Client: The target is an anti-sigma factor antagonist from Chloroflexota, possibly just one domain of it: MEITITTTGVIDQIIITGSIDALTAPQLINTINAHIHDGHPNVIADFSKVEFMSSAGLRAILASVKEARANGGDFRLAAPQPNVEKVLKMSGFHNIVKVFTNVDDALASFESQNNG

The starting binder is a nanobody, numbered sequentially along its chain: QVQLQESGGGLVQAGGSLRLSCTVSGRISDSSALGWFRQAAGKGREFVAAMYVGENVTYHTDSVKGRFTISKDSAKNTMYLQMNSLKPEDTAVYYCAHLASLRRPLEAEKYSNWGQGTQVTVSS

Here is the predicted structure of the unmutated complex.
């Protein structure tokens, strides 16, 4: 699993490539927590290159959503591939996390919000 | 204890490429990061790119996305910054630095060790 982050000011875009599973989920959690705990609790995860997500991956994402919200922010998903989107829907996760078709819509969603 | 030495800077025409190297001496934790910052004349240090040492995680500032690539050769204890499609605004002294913990690696004041810098000059 590879993680590439592009910083554009207030919101960082976390681009995940490969599979999110029990082996790789700790790396993702550590990266997201580094942002949240350094005062950047608004996170966009770009899922356009995520090819597979296991139940361990889903639990890691849920934990990140909870951690972001506990710190006054939010964790939002962008551009999941059809197989990953199916997992999100079947688990009911789409009722917990905000999911967007593309990164630009996810970015805009933060700009339209005032304090939470 | 941790020492950093940059190399590979120089003069290049706009649109050209350079590869910077940062050789690390001393022991660094897998739970740490290495970063590149730059300082243009009369400006403060600006974040460019970073990577975690023990994880496949990389960061880039938006202005260098798609043009600069950070990488590491662990056998040589060396980090690289491949800079392509260089612009005059990329002109600066480039510094490599070590962040002793897994943190968001964008803030220069959190880095514990710094190299002496290498000049990159991009002429139009």
């Amino acid at each position: 699993m590879e993680i590439t982050i592009t910083t554009t000011g207030v919101i960082d875009q976390i681009i995940i490539t490969g599979s999110i599973d029990a082996l790789t989920a700790p790396q993702l959690i550590n990266t997201i927590n580094a942002h949240i705990h350094d005062g950047h609790p608004n996170v966009i995860a770009d899922f356009s290159k995520v090819e597979f997500m296991s139940s361990a991956g889903l639990r890691a994402i849920l934990a990140s959503v909870k951690e972001a919200r506990a710190n006054g922010g939010d964790f939002r998903l962008a551009a999941p591939q059809p197989n990953v989107e199916k997992v999100l829907k079947m688990s009911g996760f789409h009722n917990i996390v905000k999911v967007f078709t593309n990164v630009d819509d996810a970015l805009a969603s933060f700009e339209s919000q005032n304090n939470g | 204890q941790v020492q950093l030495q940059e190399s590979g800077g120089g003069l290049v025409q706009a649109g050209g490429s350079l590869r910077l190297s940062c050789t690390v001496s001393g022991r660094i934790s897998d739970s740490s990061a290495l970063g590149w910052f730059r300082q243009a004349a009369g400006k403060g240090r600006e974040f460019v790119a970073a990577m975690y040492v023990g994880e496949n995680v990389t960061y880039h500032t938006d202005s260098v996305k798609g043009r600069f690539t950070i990488s590491k050769d662990s056998a040589k204890n060396t980090m690289y910054l491949q800079m392509n499609s260089l612009k005059p605004e990329d002109t600066a002294v480039y510094y490599c630095a070590h962040l002793a913990s897994l943190r968001r690696p964008l803030e220069a004041e959190k880095y514990s060790n710094w190299g002496q810098g290498t000049q990159v000059t991009v002429s139009s």

Where do they meet?

Consultant: Binder residues 56 to 62, in CDR2 and the adjoining framework, pair backbone to backbone with the target strand at I3, I5 and T7. CDR3 reaches the target's D38 and H40, at the end of a helix. All structures and outcomes here are computed, not measured.

Client: Assume E107Y is introduced. Is binding predicted to drop?

Consultant: Yes, it is predicted to drop. In CDR3, E107 only grazes the target's H40, and tyrosine merely brushes D38 and H40. Meanwhile binder R104 loses its backbone hydrogen bond to D38, which may be the cost. The starting design remains the baseline.

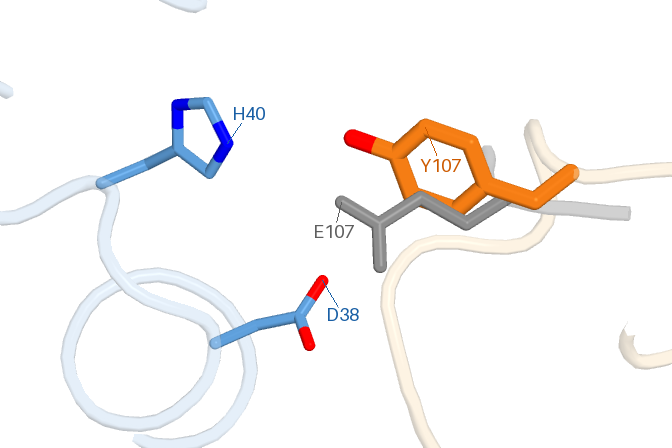
E107Y near target D38 and H40, with the old side chain gray, the new one orange and target residues blue. Here and below, any dashes link polar atoms that lie close in one sampled model; some don't hold up in repeat predictions, and the text doesn't count them.

Client: Would Y52T+N56I make the binder better?

Consultant: Probably not; the prediction is worse. In CDR2, position 52 loses its faint contact with target T31 and A34. I56 keeps the backbone bond to target I3, but lacks asparagine's packing on E2 and bond to Q27. Binder Y59 also lets go of target H35. Neither swap can be blamed alone.

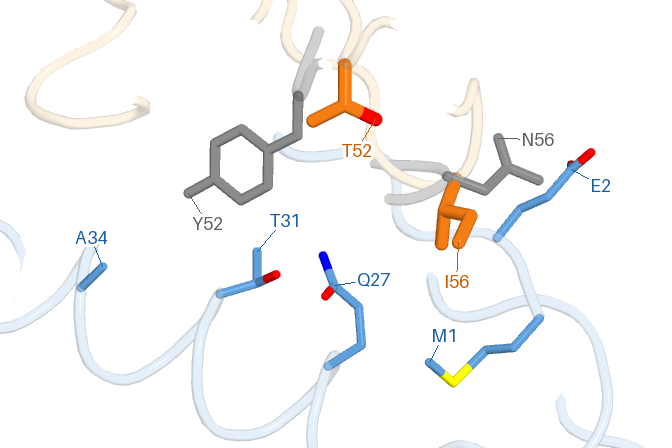
Y52T+N56I with target E2, Q27, T31 and A34.

Client: What does V57F+T58V do to binding?

Consultant: Predicted binding becomes much weaker, with no reliable pose. Binder V57 rests against target I3 and Q27, while T58 pairs with I3 and I5 and hydrogen-bonds to T4. Phenylalanine may crowd the strand, and valine lacks threonine's hydroxyl.

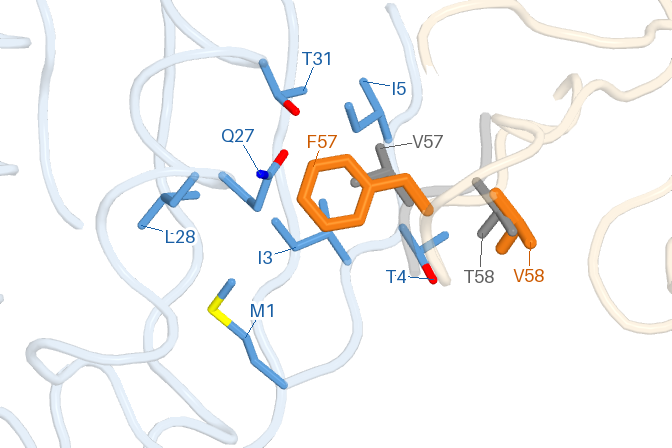
V57F+T58V with target I3, T4, I5 and Q27.

Client: My colleague thinks Y52V+E55A binds more poorly than the baseline. Is that true?

Consultant: No, it is predicted to bind more strongly, and becomes the baseline. Both CDR2 side chains shrink: V52 has no steady contact, and A55 only skims target Q27, where glutamate packed. Binder V57 shifts from Q27 to target T31, and framework K65 gains a hydrogen bond to target Q13. Binder N56 and Y59 lose their bonds to Q27 and H35. Similar shifts accompany Y52T+N56I, so the contacts don't readily explain the gain.

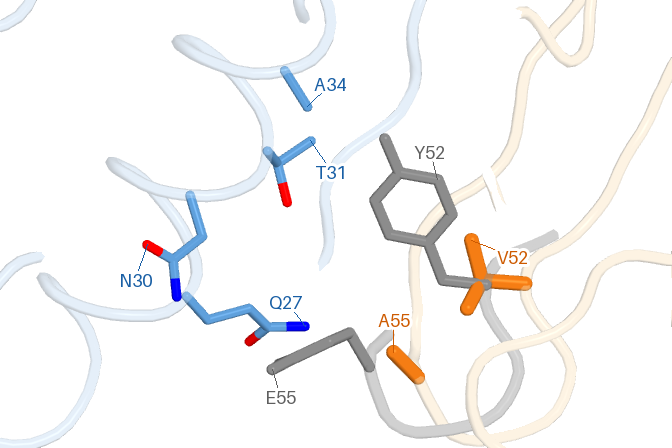
Y52V+E55A with target Q27, T31 and A34.

Client: Thinking about Y59K. Worth it?

Consultant: Probably not; binding is predicted to fall sharply, and the pose becomes uncertain. The ring of Y59, in CDR2, lies against target I5. A flexible, charged lysine is presumably a poor partner for that hydrophobic side chain.

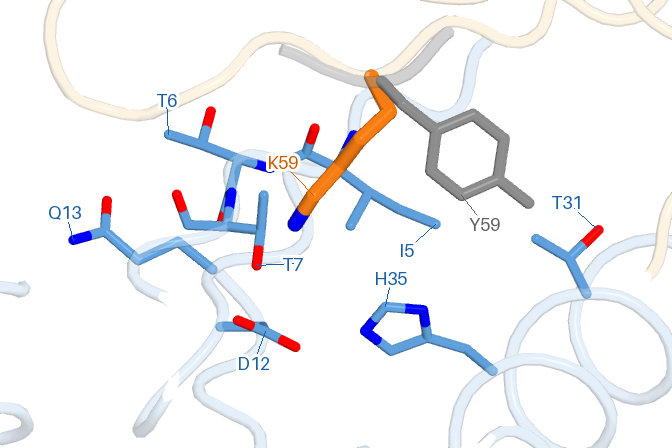
Y59K laid onto the baseline pose, near target I5, T31 and H35.

Client: Assume R104G is introduced. Is binding predicted to drop?

Consultant: No, it's predicted to rise. In the baseline, this CDR3 arginine packs on target D38 and bonds to it through the backbone. Glycine keeps the bond without the packing, and binder V57 loses contact with target T31. Perhaps the loop settles more easily without a bulky side chain. The baseline now carries Y52V+E55A+R104G.

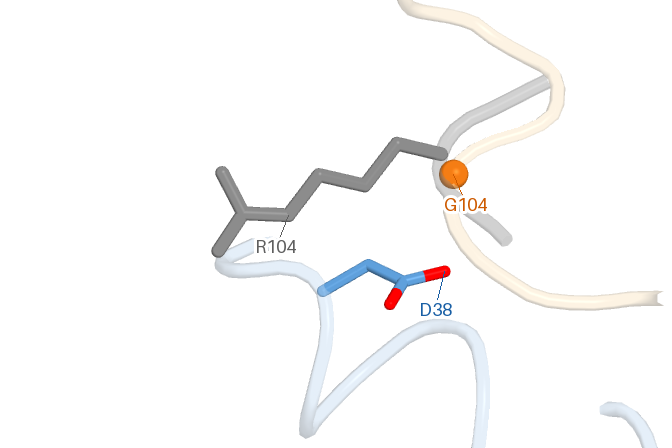
R104G beside target D38.

Client: Would V57L+T58D improve on that?

Consultant: Probably not; it looks far worse, with no dependable predicted pose. Binder V57 and T58 sit against target I3, T4 and I5. Both are branched next to the backbone, which favors strand geometry. Leucine and aspartate are not, so they may undermine the pairing.

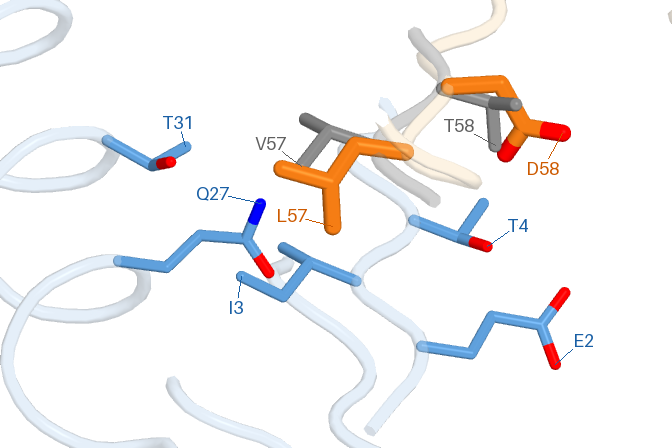
V57L+T58D laid onto the baseline pose, by target I3, T4 and Q27.

Client: What consequence does A55L+E107R have?

Consultant: Modelled binding becomes far weaker, and the binder cannot be placed with confidence. Its A55 and E107 only graze target Q27 and D38, respectively. One swap adds bulk and the other reverses a charge, but such faint contacts don't explain a loss this large.

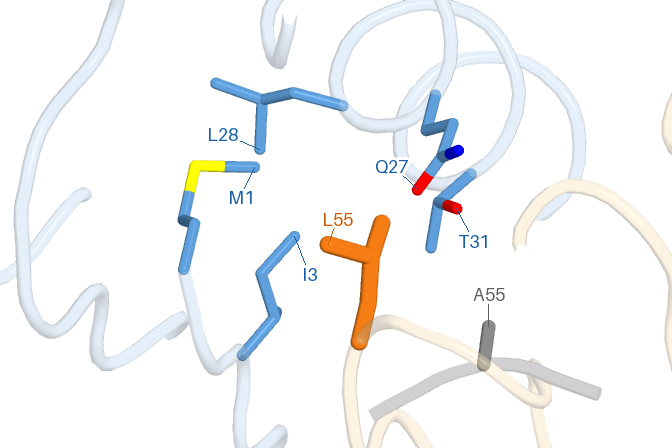
A55L near target I3, Q27 and T31.

Client: Is my colleague right that Y59R binds more poorly than the baseline?

Consultant: Yes, much more poorly by prediction, with no trustworthy pose. Like lysine, arginine puts a positive charge where the ring meets target I5, suggesting that a long side chain is no substitute for an aromatic face.

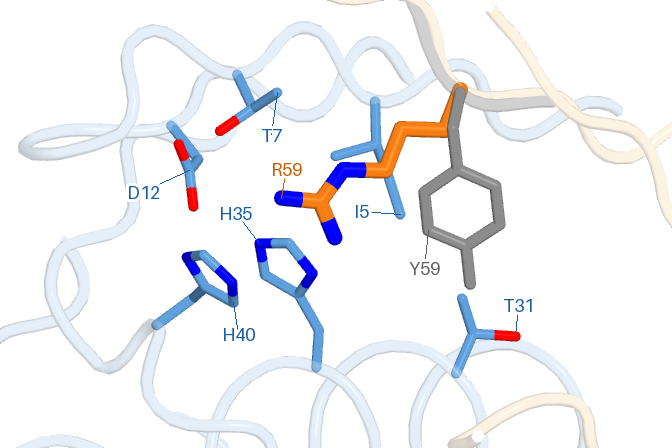
Y59R laid onto the baseline pose, near target I5, T31 and H35.

Client: How about T58G+L102T? Worth it?

Consultant: Probably not; a steep fall is predicted, and the pose is unresolved. Glycine removes the side chain facing target T4 and may loosen the strand pairing. L102, in CDR3, only brushes target A34 and D38, though its swap could also contribute.

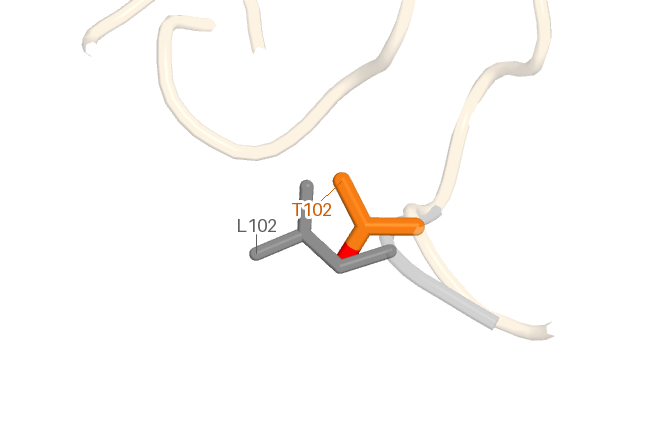
L102T laid onto the baseline pose, with no target residue close enough to be drawn.

Client: Suppose V57Y+G104R is introduced. Is binding predicted to drop?

Consultant: Yes, heavily, with no convincing pose. Tyrosine may be too large for valine's place against target I3. Restoring arginine beside target D38 undoes a favorable swap, but earlier designs hold a pose with it, so I suspect position 57.

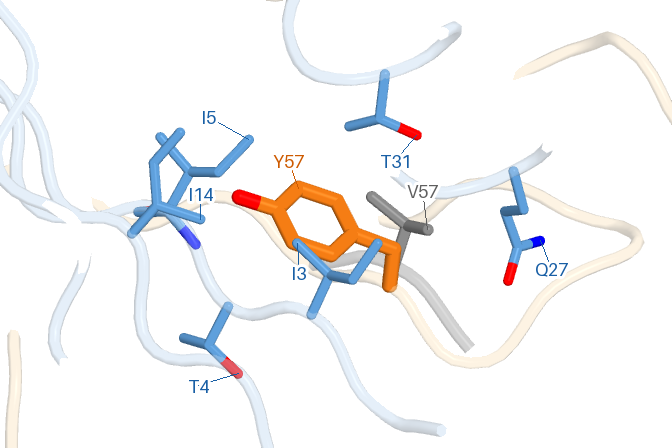
V57Y laid onto the baseline pose, near target I3, I5, Q27 and T31.

Client: Would V57L+Y59M make the binder better?

Consultant: Probably not; the prediction is far worse and gives no firm pose. Both replacements are hydrophobic, like their target partners I3 and I5. Shape therefore seems to matter too, at one position or both.

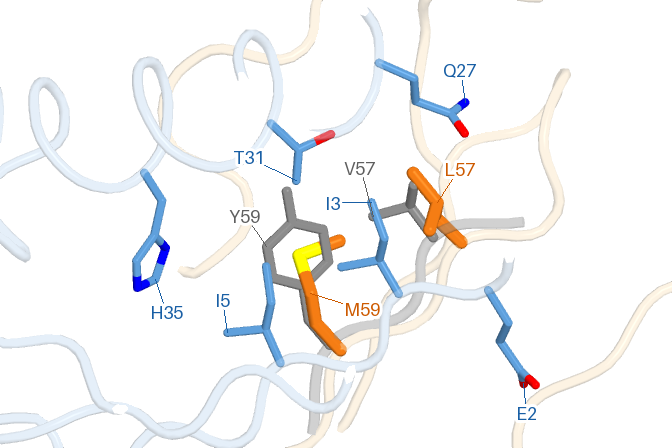
V57L+Y59M laid onto the baseline pose, by target I3 and I5.

Client: What effect does Y59D+R103V have?

Consultant: Predicted binding weakens greatly, leaving the pose in doubt. Aspartate replaces the ring on target I5 with a negative charge, and valine cannot form the salt bridge that CDR3's R103 makes with target D38. Either could be costly.

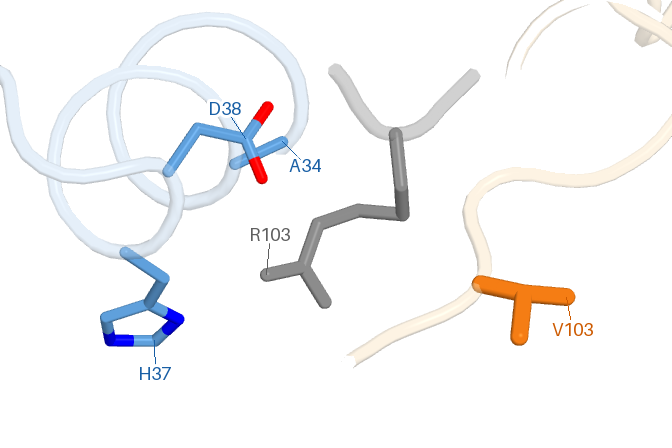
R103V laid onto the baseline pose, near target A34, H37 and D38.

Client: My colleague expects G104P+L106A to bind more poorly than the baseline. Do you agree?

Consultant: Yes, it is predicted to be far poorer, with no secure pose. Proline restricts the backbone just where glycine bonds to target D38. Alanine is probably too short to reach target T7 and H40, which L106 packs against from CDR3.

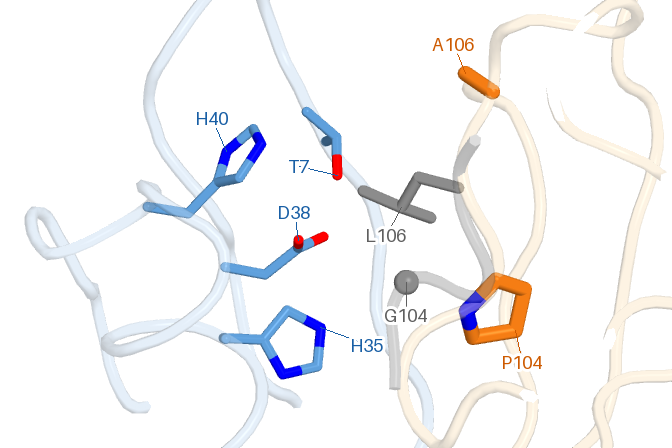
G104P+L106A with target T7, D38 and H40.

Client: Is Y59F+L106T worth it?

Consultant: Probably not; binding is predicted to fall, though the pose survives. Phenylalanine keeps the packing on target I5, consistent with the ring being what matters. Threonine loses target T7 and only skims H40. That is the likelier cost, although the missing tyrosine hydroxyl could also count.

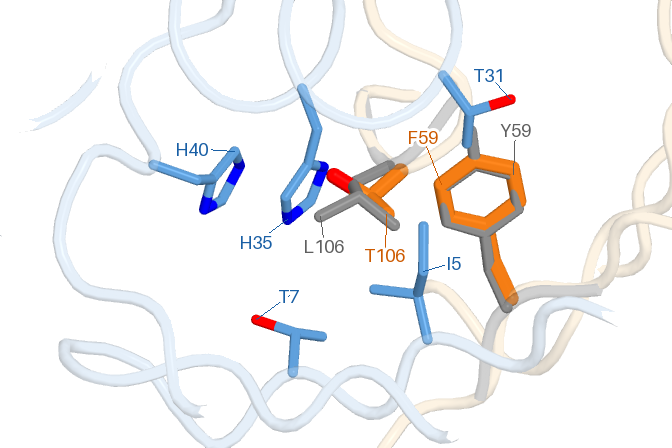
Y59F+L106T with target I5, T7 and H40.

Client: Assume G104L is introduced. Is binding predicted to drop?

Consultant: Yes, by a wide margin. Leucine keeps the backbone bond to target D38 and adds packing on A34, H35, D38 and H40, but binder L106 loses its hold on H40. Bulk here may displace the loop, which would also fit glycine outperforming arginine. More contact need not mean a better design.

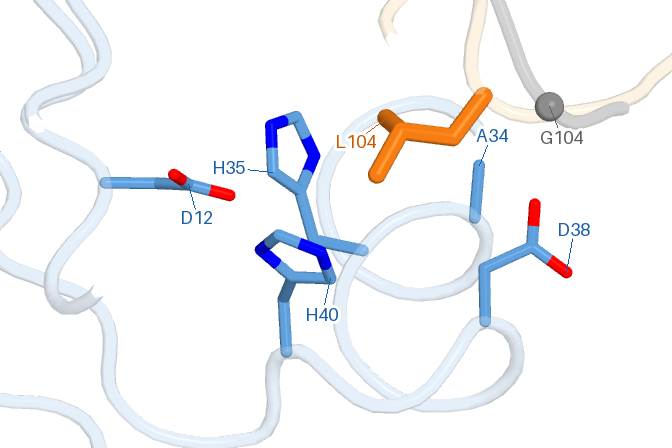
G104L with target A34, H35, D38 and H40.

Client: Which design is best overall?

Consultant: Y52V+E55A+R104G, which is predicted to bind far better than the start and has a confidently modelled interface. Its sequence is: QVQLQESGGGLVQAGGSLRLSCTVSGRISDSSALGWFRQAAGKGREFVAAMVVGANVTYHTDSVKGRFTISKDSAKNTMYLQMNSLKPEDTAVYYCAHLASLRGPLEAEKYSNWGQGTQVTVSS

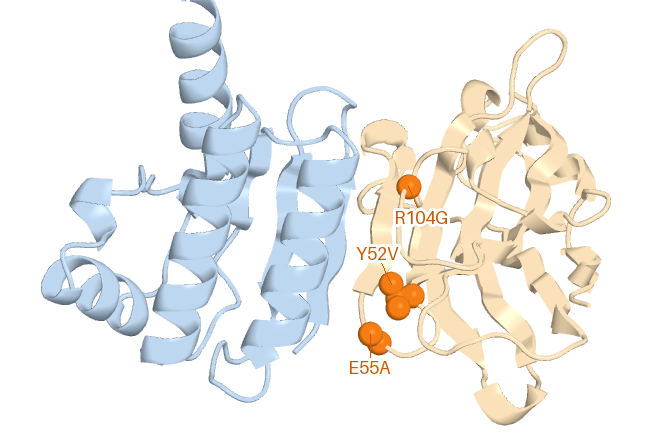
The final complex, with the target pale blue, the binder pale orange and the side chains that differ from the start as orange spheres.

Client: So what does this target want from a binder?

Consultant: The predictions favor an intact strand pairing, with binder N56, T58, H60 and D62 bonding to the backbone of target I3, I5 and T7. Framework F47 and K65 support it at target T7, T6 and Q13. They favor compact, branched V57 on I3, T58 with its hydroxyl by T4, and an aromatic ring at 59 on I5, although 57 and 58 change only in paired swaps.

In CDR3, the favored design has a positive R103 for target D38, glycine at 104, and a leucine at 106 that spans T7 and H40. Smaller side chains at 52 and 55 help as a pair. The predictions argue against charge at 59, bulk at 104 and tyrosine at 107, and more tentatively against enlarging 57, replacing T58 or shortening 106.